# Changes to an antibody Fv modelled against a plant autophagy-related protein

The target, an autophagy-related protein from Pentapetalae: MQVIVEKAERSDIPDIDKKKYLVPADLTVGQFVYVVRKRIKLSAEKAIFVFVKNTLPPTAALMSAIYEENKDEDGFLYMTYSGENTFGSPSLQA

The starting antibody Fv: VH: EVQLVESGGGLVQPGGSLRLSCAASGFTISDYEMHWVRQAPGKGLEWVASITISLGLTYYADSVKGRFTISADTSKNTAYLQMNSLRAEDTAVYYCARLDGGGPSTGLAYWGQGTLVTVSS VL: DIQMTQSPSSLSASVGDRVTITCRASQSIYNFLAWYQQKPGKAPKLLIYSATSLQSGVPSRFSGSRSGTDFTLTISSLQPEDFATYYCQQRSSGVWTFGQGTKVEIK

This is the structural model for those sequences.
């Protein structure tokens, strides 16, 4: 299934080098988050949050279930990653 | 046209090594999940290994863990199976296959013609 | 580990017969199951993916169904070209497993 992963606009977390992925149906959300960590070379002590429609999906859920419920009309599942669990927050930290 | 062509099979002695190649055309392998499946003479299908290149994910059957390595060279659009410490029970036709790239697919839609590996004293 | 039990190991049937082949999983595998046909000397051919979806170019006499952990391939009216060996295949946690196969022979 086709997944597009984009960085949240205000996050200082590293950019991802490839946005479009073909994801195995039997992969969990937690396993996919781990893959995104590795792609952006995020150090082990730093947090990452991966959102679908501004909501954190359960880490134990299957990516296939998230895809079927949330896929766009164009056939892609859109996900956003951030270093912060405050989607849409206007918080300025620096 | 999607095509997969295996090569590198042959006769090898027990304990030997062999590298199989799966040359792909009509698609870019880095966008797909690639598999090796084998079939011993007169026997059923046995899944061997898979790679999802863009995610860096590899998986192996227990029967080959530690001995076989799946890899890819995206500049050559080719997947590989490095087989070390070969045993007589590794004798089989080895197929390269690709998962379909659509929605939540679970099937191997594209197959090569296979390459024979014979492990014999 | 998920165990797959495919049955029967072989069957004999006549042209025009309705044929059913079953795979049972030892635990839930959702719809992560496919069916393949293989003729001697040939690579396997995908028939059904995601338990029930017919692959492009496959005749409509082939169908897949699921009831819990029981999966069935049905050939509604067996044709001469359908004498072959059939395999189910599942995936779970990245590991793939084929059933043992069912040989469909002329009666």
């Amino acid at each position: 299934m086709q997944v597009i992963v984009e960085k949240a606009e205000r996050s200082d977390i590293p950019d991802i080098d490839k946005k479009k992925y073909l994801v195995p149906a039997d992969l969990t959300v937690g396993q996919f988050v781990y893959v995104v960590r590795k792609r952006i070379k995020l150090s082990a002590e730093k947090a990452i949050f991966v959102f679908v429609k501004n909501t954190l999906p359960p880490t134990a859920a299957l990516m296939s279930a998230i895809y079927e419920e949330n896929k766009d009309e164009d056939g892609f599942l859109y996900m956003t990653y951030s270093g912060e669990n405050t989607f849409g927050s206007p918080s300025l930290q620096a | 046209e999607v095509q997969l062509v295996e090569s590198g099979g042959g006769l090898v002695q027990p304990g030997g090594s062999l590298r199989l190649s799966c040359a792909a055309s009509g698609f870019t392998i880095s966008d797909y999940e690639m598999h090796w499946v084998r079939q011993a003479p007169g026997k059923g299908l046995e899944w061997v290994a898979s790679i999802t290149i863009s995610l860096g994910l590899t998986y192996y059957a227990d029967s080959v863990k530690g001995r076989f390595t799946i890899s890819a060279d995206t500049s050559k659009n080719t997947a590989y199976l490095q087989m070390n410490s070969l045993r007589a029970e590794d004798t089989a036709v080895y197929y390269c296959a690709r998962l379909d790239g659509g929605g939540p697919s679970t099937g191997l839609a594209y197959w090569g013609q296979g390459t024979l590996v014979t492990v014999s004293s | 580990d998920i165990q797959m039990t495919q049955s029967p190991s072989s069957l004999s049937a006549s042209v025009g017969d309705r044929v059913t082949i079953t795979c049972r999983a030892s635990q839930s595998i959702y719809n992560f199951l496919a069916w393949y046909q293989q003729k001697p000397g040939k690579a396997p051919k995908l028939l059904i993916y995601s338990a029930t979806s017919l692959q492009s170019g496959v005749p409509s006499r082939f169908s897949g169904s699921r009831s819990g952990t029981d999966f069935t391939l049905t050939i509604s009216s067996l044709q001469p070209e359908d004498f072959a060996t059939y395999y189910c295949q599942q995936r779970s946690s990245g590991v793939w497993t084929f059933g043992q196969g069912t040989k469909v022979e002329i009666k």

The site on the target included basic residues (Lys18, Lys38, Arg39), a nonpolar patch (Tyr21, Pro24, Leu27, Val35) and a loop carrying Asp26. Nearby lay Leu62, Ser64, Tyr67, Glu68 and the N-terminal Met1. Heavy-chain CDR-H2 covered the nonpolar patch, CDR-H3 reached Met1 and Tyr67, and the light chain met Asp26 and Leu62.

Numbering is sequential along each chain. All structures and all verdicts on binding came from prediction rather than measurement. Each trial was compared with the working design, the best up to that point, which at first was the starting Fv.

Trial 1. Light-chain F32W enlarged a CDR-L1 ring that lay against target Ala25, Asp26, Leu62 and Ser64. The predicted effect on binding was a reduction, and the change was dropped. The variant could not be placed reliably on the target. Phenylalanine probably fitted this spot closely, in a way the larger indole could not.

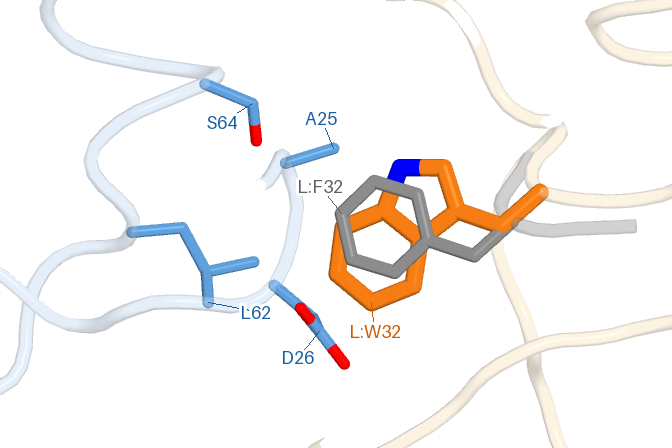
Light-chain F32W beside target Ala25, Asp26, Leu62 and Ser64, with the old side chain gray, the new one orange and target residues blue. Dashes in these pictures mark polar contacts in a single prediction; the discussion ignores those that don't recur across predictions.

Trial 2. Heavy-chain G102H and light-chain G94Y replaced two glycines. The first grazed target Met1 and Gln2, and the second hydrogen-bonded through its backbone to target Asp26. For this variant, the modelled interface bound far worse, and both changes were discarded. No dependable binding position emerged. Glycine permits backbone angles that other residues resist, so tyrosine may have disturbed the bond to Asp26, though neither change was tested alone.

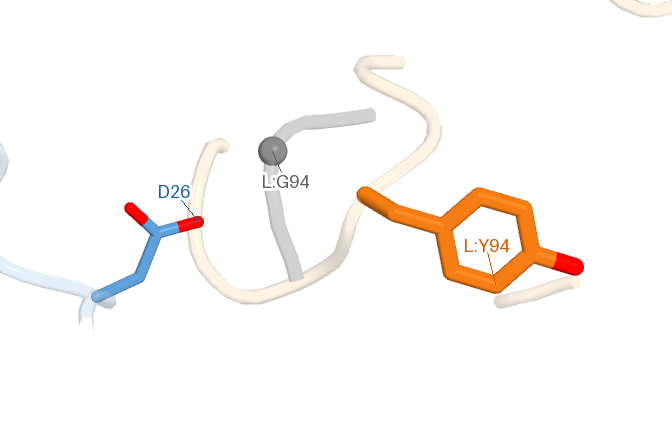
Light-chain G94Y near target Asp26, with the variant laid onto the earlier design's pose.

Trial 3. Heavy-chain S30A, L55K and S105A came together. The serines only brushed target Lys18 and Ala25, respectively, while Leu55 nestled against target Tyr21, Pro24 and Val35. One would expect this variant to bind much more weakly than the working design, which stayed in place. Its position on the target was uncertain. Lysine was the likeliest culprit, since it would bring a charge into a nonpolar patch close to target Arg39.

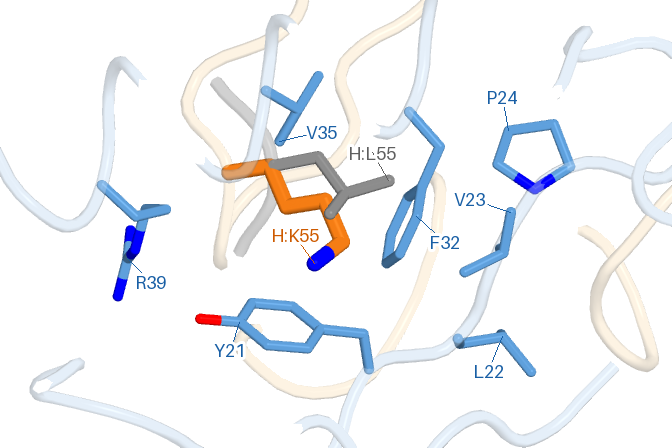
Heavy-chain L55K among target Tyr21, Pro24, Val35 and Arg39, overlaid on the earlier pose.

Trial 4. Heavy-chain S54D and G56Y flanked Leu55 in CDR-H2. Ser54 had a backbone hydrogen bond to target Arg39, and Gly56 had no steady contact. The pair improved predicted affinity and entered the working design. Asp54 kept the backbone bond and added salt bridges to target Lys18 and Arg39, while Tyr56 lay against target Lys38 and Arg39. An acid complements these charges and a ring can rest along their long side chains, so either or both could have helped.

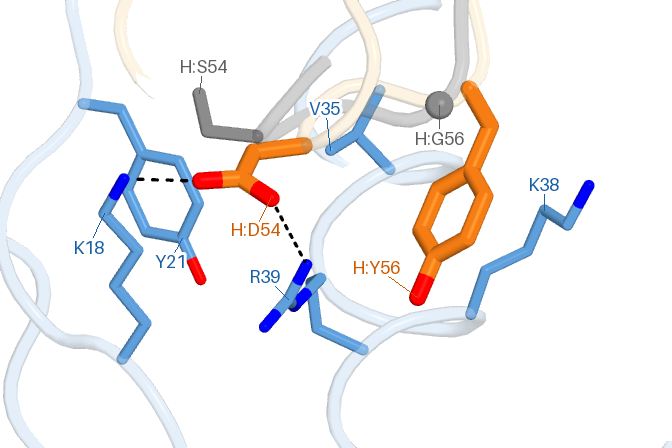
Heavy-chain S54D and G56Y with target Lys18, Tyr21, Val35, Lys38 and Arg39.

Trial 5. Heavy-chain D31N neutralized a residue that formed a salt bridge with target Lys18, and heavy-chain L55R replaced the leucine on target Tyr21, Pro24 and Val35. The computed effect on binding was a large reduction, so neither was kept. The model found no convincing arrangement for the complex. The lost salt bridge may have mattered, but the parallel with trial 3 pointed to the positive charge on the nonpolar patch.

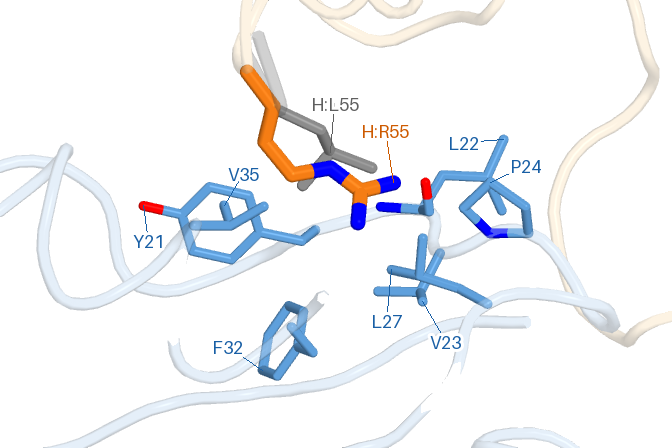
Heavy-chain L55R near target Tyr21, Pro24, Leu27 and Val35, superimposed on the earlier pose.

Trial 6. Heavy-chain P104V was paired with light-chain R91H. Pro104 rested on target Met1 and Tyr67, and Arg91 formed a salt bridge with target Asp26. The variant's interface was predicted to bind far worse, and it was set aside. It had no well-defined placement. Histidine is shorter than arginine and mostly uncharged, so it probably could not maintain the salt bridge, although valine may also have contributed.

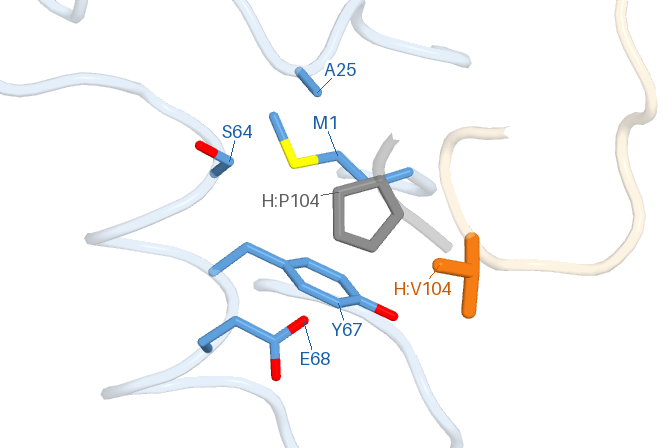
Heavy-chain P104V near target Met1, Tyr67 and Glu68, shown on the earlier pose.

Trial 7. Heavy-chain P104G, made alone, removed the proline ring that touched target Met1 and Tyr67. This variant would be expected to bind more tightly, and it became the working design. Gly104 made only glancing contact with target Met1, so the contacts did not explain the gain. Perhaps releasing proline's backbone constraint let CDR-H3 settle more comfortably.

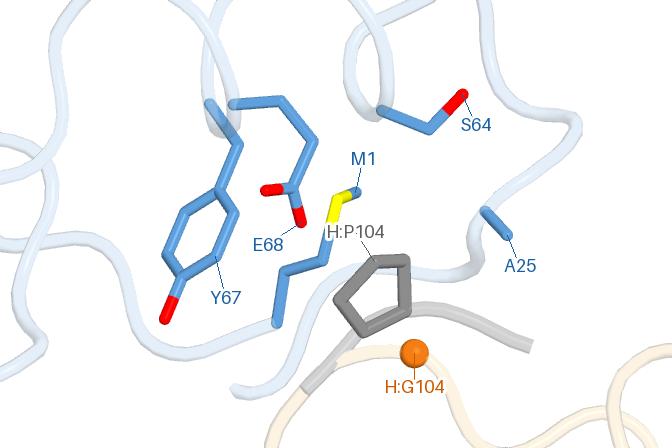
Heavy-chain P104G with target Met1, Ala25, Tyr67 and Glu68.

Trial 8. Heavy-chain G103L and light-chain G94R added side chains to two glycines. Gly103 skimmed target Met1, and Gly94 made its backbone bond to target Asp26. The pair greatly weakened predicted affinity and was rejected. No trustworthy complex was obtained. Arginine might seem a natural partner for Asp26, but this was the second setback involving light-chain Gly94, which suggested that backbone shape mattered more there than charge. The leucine's share was unknown.

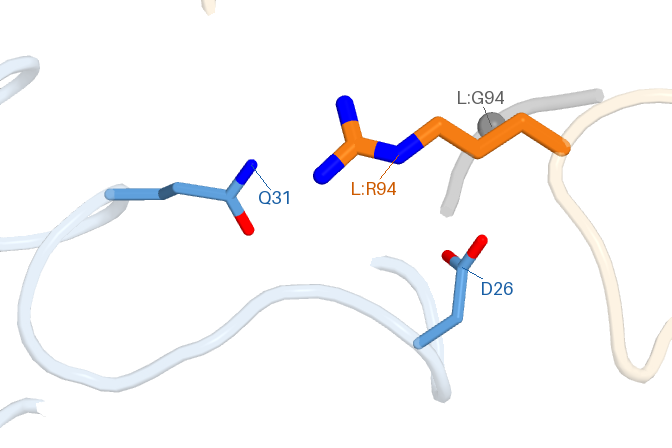
Light-chain G94R with target Asp26 and Gln31.

Trial 9. Heavy-chain D31S and G101D removed an acid from CDR-H1 and added one to CDR-H3. Asp31 had a salt bridge with target Lys18, while Gly101 had no consistent contact. The predicted effect on binding was an improvement, and both were carried forward. Ser31 hydrogen-bonded to target Lys18, and Asp101 lightly touched target Leu22. Elsewhere, heavy-chain Ser105 gained a hydrogen bond to the backbone of target Met1, and heavy-chain Leu55 lost contact with target Pro24. With heavy-chain Asp54 already pairing with Lys18, a second acid was apparently dispensable.

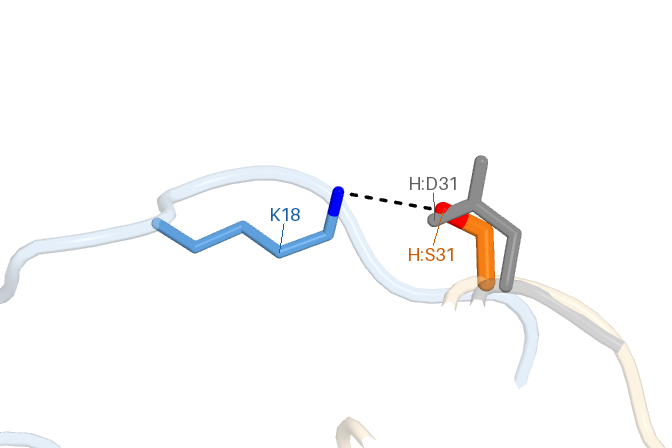
Heavy-chain D31S beside target Lys18.

Trial 10. Heavy-chain L99V, G102R and G104H altered CDR-H3 at residues that only grazed target Pro24, Met1 and Ala25, respectively. The modelled interface bound better, and all three joined the working design. His104 lay against target Met1 and Glu68 and hydrogen-bonded to the glutamate. Val99 brushed target Leu22, and Arg102 had no stable contact. Heavy-chain Glu33 gained contact with target Pro24, and heavy-chain Leu55 regained it. The histidine's bond was the most visible explanation, but it was not isolated.

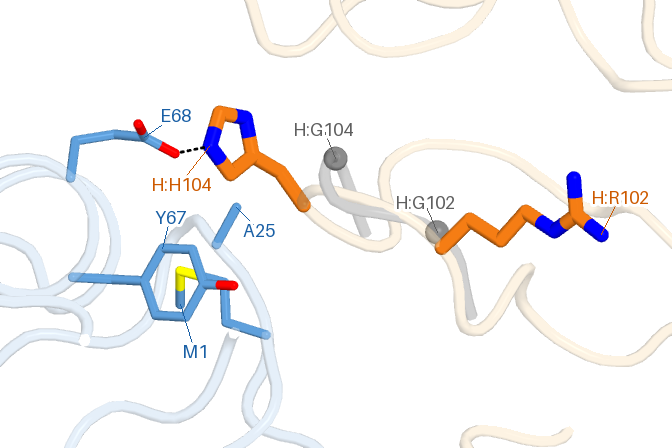
Heavy-chain G104H and G102R with target Met1, Ala25, Tyr67 and Glu68.

Trial 11. Heavy-chain S105T added a methyl group to the serine that hydrogen-bonded to the backbone of target Met1. One would expect this variant to bind about as tightly as the working design, and serine was retained. Thr105 lost the bond and leaned on target Leu22 instead, so one contact may have offset the other.

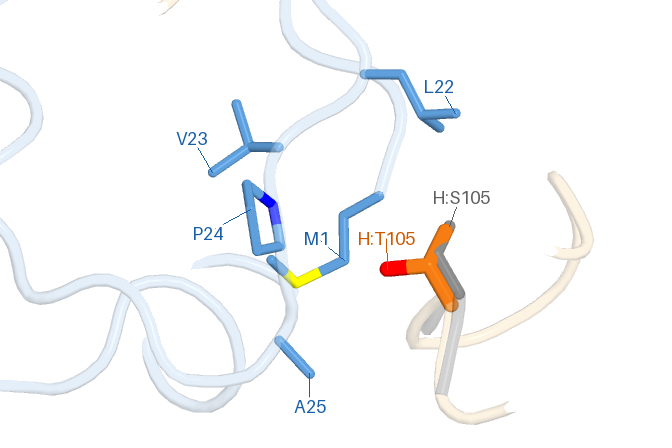
Heavy-chain S105T with target Met1, Leu22, Pro24 and Ala25.

Trial 12. Heavy-chain E33P, D54P and V99L were combined. Glu33 touched target Pro24, and Val99 grazed target Leu22. Asp54 contacted target Tyr21, formed salt bridges with target Lys18 and Arg39, and made a backbone bond to the latter. The set sharply weakened predicted affinity and was not adopted. The binding position became unclear. Proline at 54 could not form those salt bridges, and either proline might have distorted the backbone. Leu99, present in earlier working designs, was less suspect.

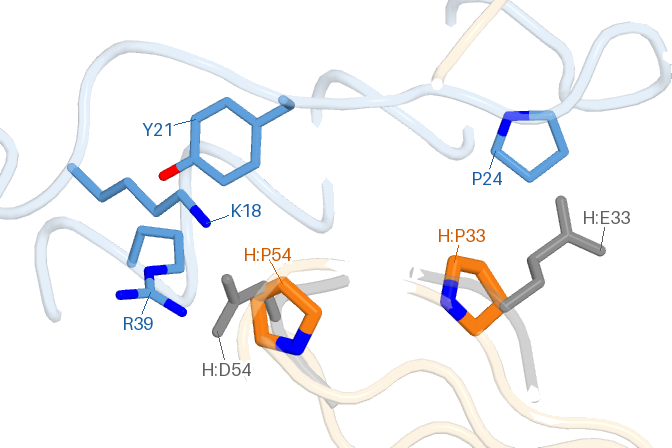
Heavy-chain D54P and E33P near target Lys18, Tyr21, Pro24 and Arg39, laid onto the earlier pose.

Trial 13. Heavy-chain V99F accompanied light-chain F32I and S92R. Val99 had little contact beyond brushing target Leu22, Phe32 sat against target Ala25, Asp26, Leu62 and Ser64, and Ser92 made a backbone bond to target Asp26. The computed effect on binding was a large reduction, and the working design stood. The variant could not be docked with any certainty. Together with trial 1, this suggested that phenylalanine's size and flat shape suited light-chain position 32, though the other changes could also have been responsible.

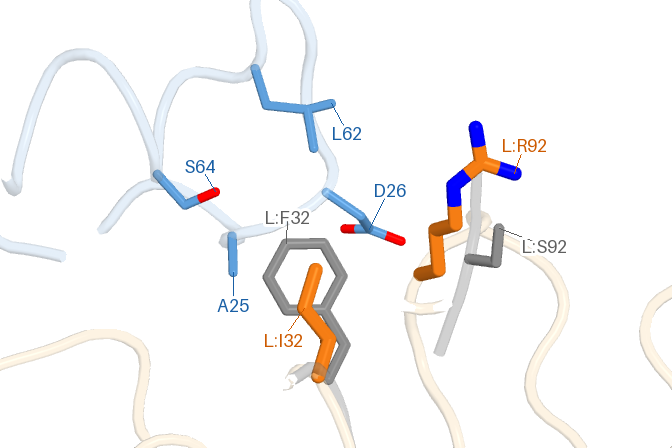
Light-chain F32I and S92R near target Ala25, Asp26, Leu62 and Ser64, overlaid on the earlier pose.

Trial 14. Heavy-chain G103R replaced the glycine that skimmed target Met1, and light-chain S92L replaced the serine whose backbone bonded to target Asp26. The interface was predicted to bind worse, and the pair was dropped. Arg103 reached target Tyr67, but Leu92 lost the bond to Asp26. Heavy-chain Tyr56 also lost a contact with target Val35, heavy-chain Ser105 its bond to target Met1, and light-chain Phe32 its contact with target Ser64. The bulkier residues seemed to have loosened the fit well beyond their own positions.

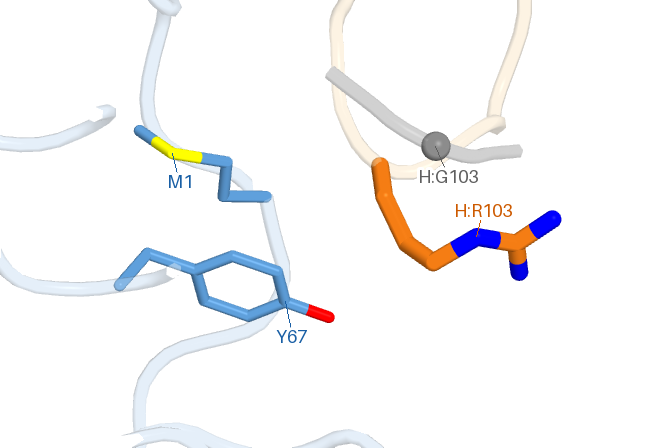
Heavy-chain G103R with target Met1 and Tyr67.

Trial 15. Heavy-chain E33F and L55R were made with light-chain S92N. Glu33 touched target Pro24, Leu55 covered target Tyr21, Pro24 and Val35, and Ser92 had its backbone bond to target Asp26. This variant would be expected to bind far more weakly, and none of it was kept. Its placement was unreliable. A positive charge at heavy-chain position 55 again accompanied a steep decline, making a mismatch with the nonpolar patch the likeliest common cause.

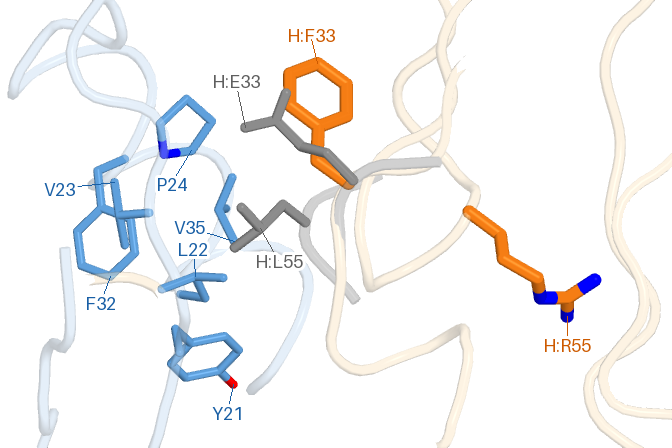
Heavy-chain L55R and E33F near target Tyr21, Pro24, Phe32 and Val35, superimposed on the earlier pose.

Trial 16. Heavy-chain L55Y, Y56W and H104M came together. Leu55 occupied the nonpolar patch, Tyr56 lay along target Val35, Lys38 and Arg39, and His104 touched target Met1 and bonded to target Glu68. The changes greatly weakened predicted affinity and were discarded. The Fv moved to a different position. Tyr55 met target Phe49, Leu56, Pro57 and Thr59, bonding to the backbone of Pro57; Met104 met target Val52, Thr55, Pro57 and Ile66; and Trp56 had no lasting contact. Larger rings and the lost histidine bond may have spoiled the original fit.

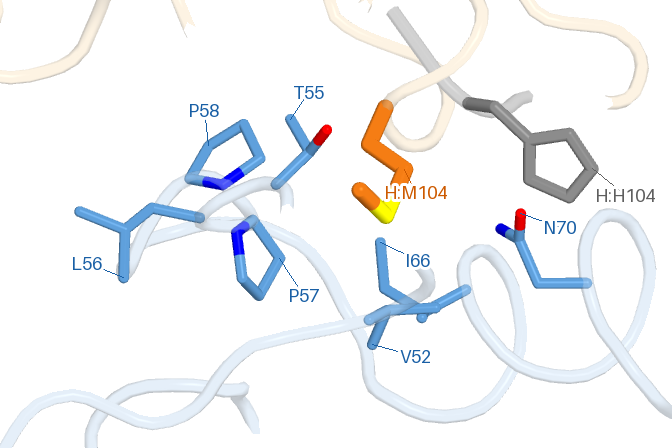
Heavy-chain H104M near target Val52, Thr55, Pro57 and Ile66, with the old binder laid onto the new pose.

The best design overall came from trial 10: VH: EVQLVESGGGLVQPGGSLRLSCAASGFTISSYEMHWVRQAPGKGLEWVASITIDLYLTYYADSVKGRFTISADTSKNTAYLQMNSLRAEDTAVYYCARVDDRGHSTGLAYWGQGTLVTVSS VL: DIQMTQSPSSLSASVGDRVTITCRASQSIYNFLAWYQQKPGKAPKLLIYSATSLQSGVPSRFSGSRSGTDFTLTISSLQPEDFATYYCQQRSSGVWTFGQGTKVEIK

It carried heavy-chain D31S, S54D, G56Y, L99V, G101D, G102R and P104H, with the light chain unchanged. It was predicted to bind far better than the start, and its interface was modelled with confidence.

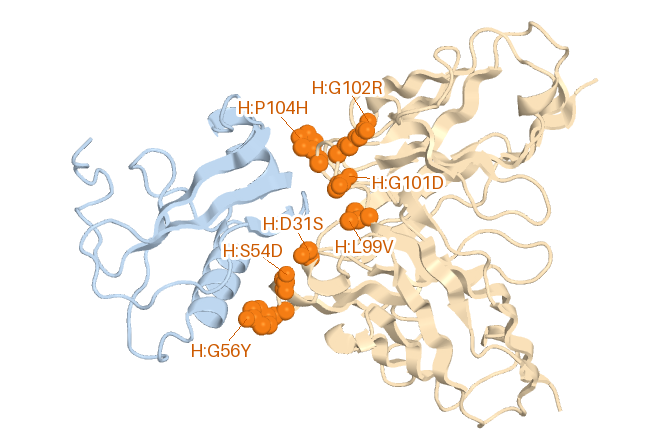
The whole final complex, with the target pale blue, the binder pale orange and side chains that differ from the start as orange spheres.

On the heavy chain, the predictions favored leucines at 55 and 57 over the target's nonpolar patch, with an acid at 54 for target Lys18 and Arg39 and tyrosine at 56 along target Lys38 and Arg39. They also favored histidine at 104 for target Glu68, while serine or threonine served at 105. On the light chain, they favored keeping Tyr30 and Phe32 against target Leu62, and surrounding target Asp26 with Arg91 and the backbone of Ser92, Ser93 and Gly94.

The predictions argued against positive charge or a large ring at heavy-chain 55, proline at heavy-chain 54, bulk at heavy-chain 103 or light-chain 92 and 94, and replacing light-chain Phe32 or Arg91. Of these warnings, only tryptophan at light-chain 32 was tested alone; the rest were inferred from combined changes.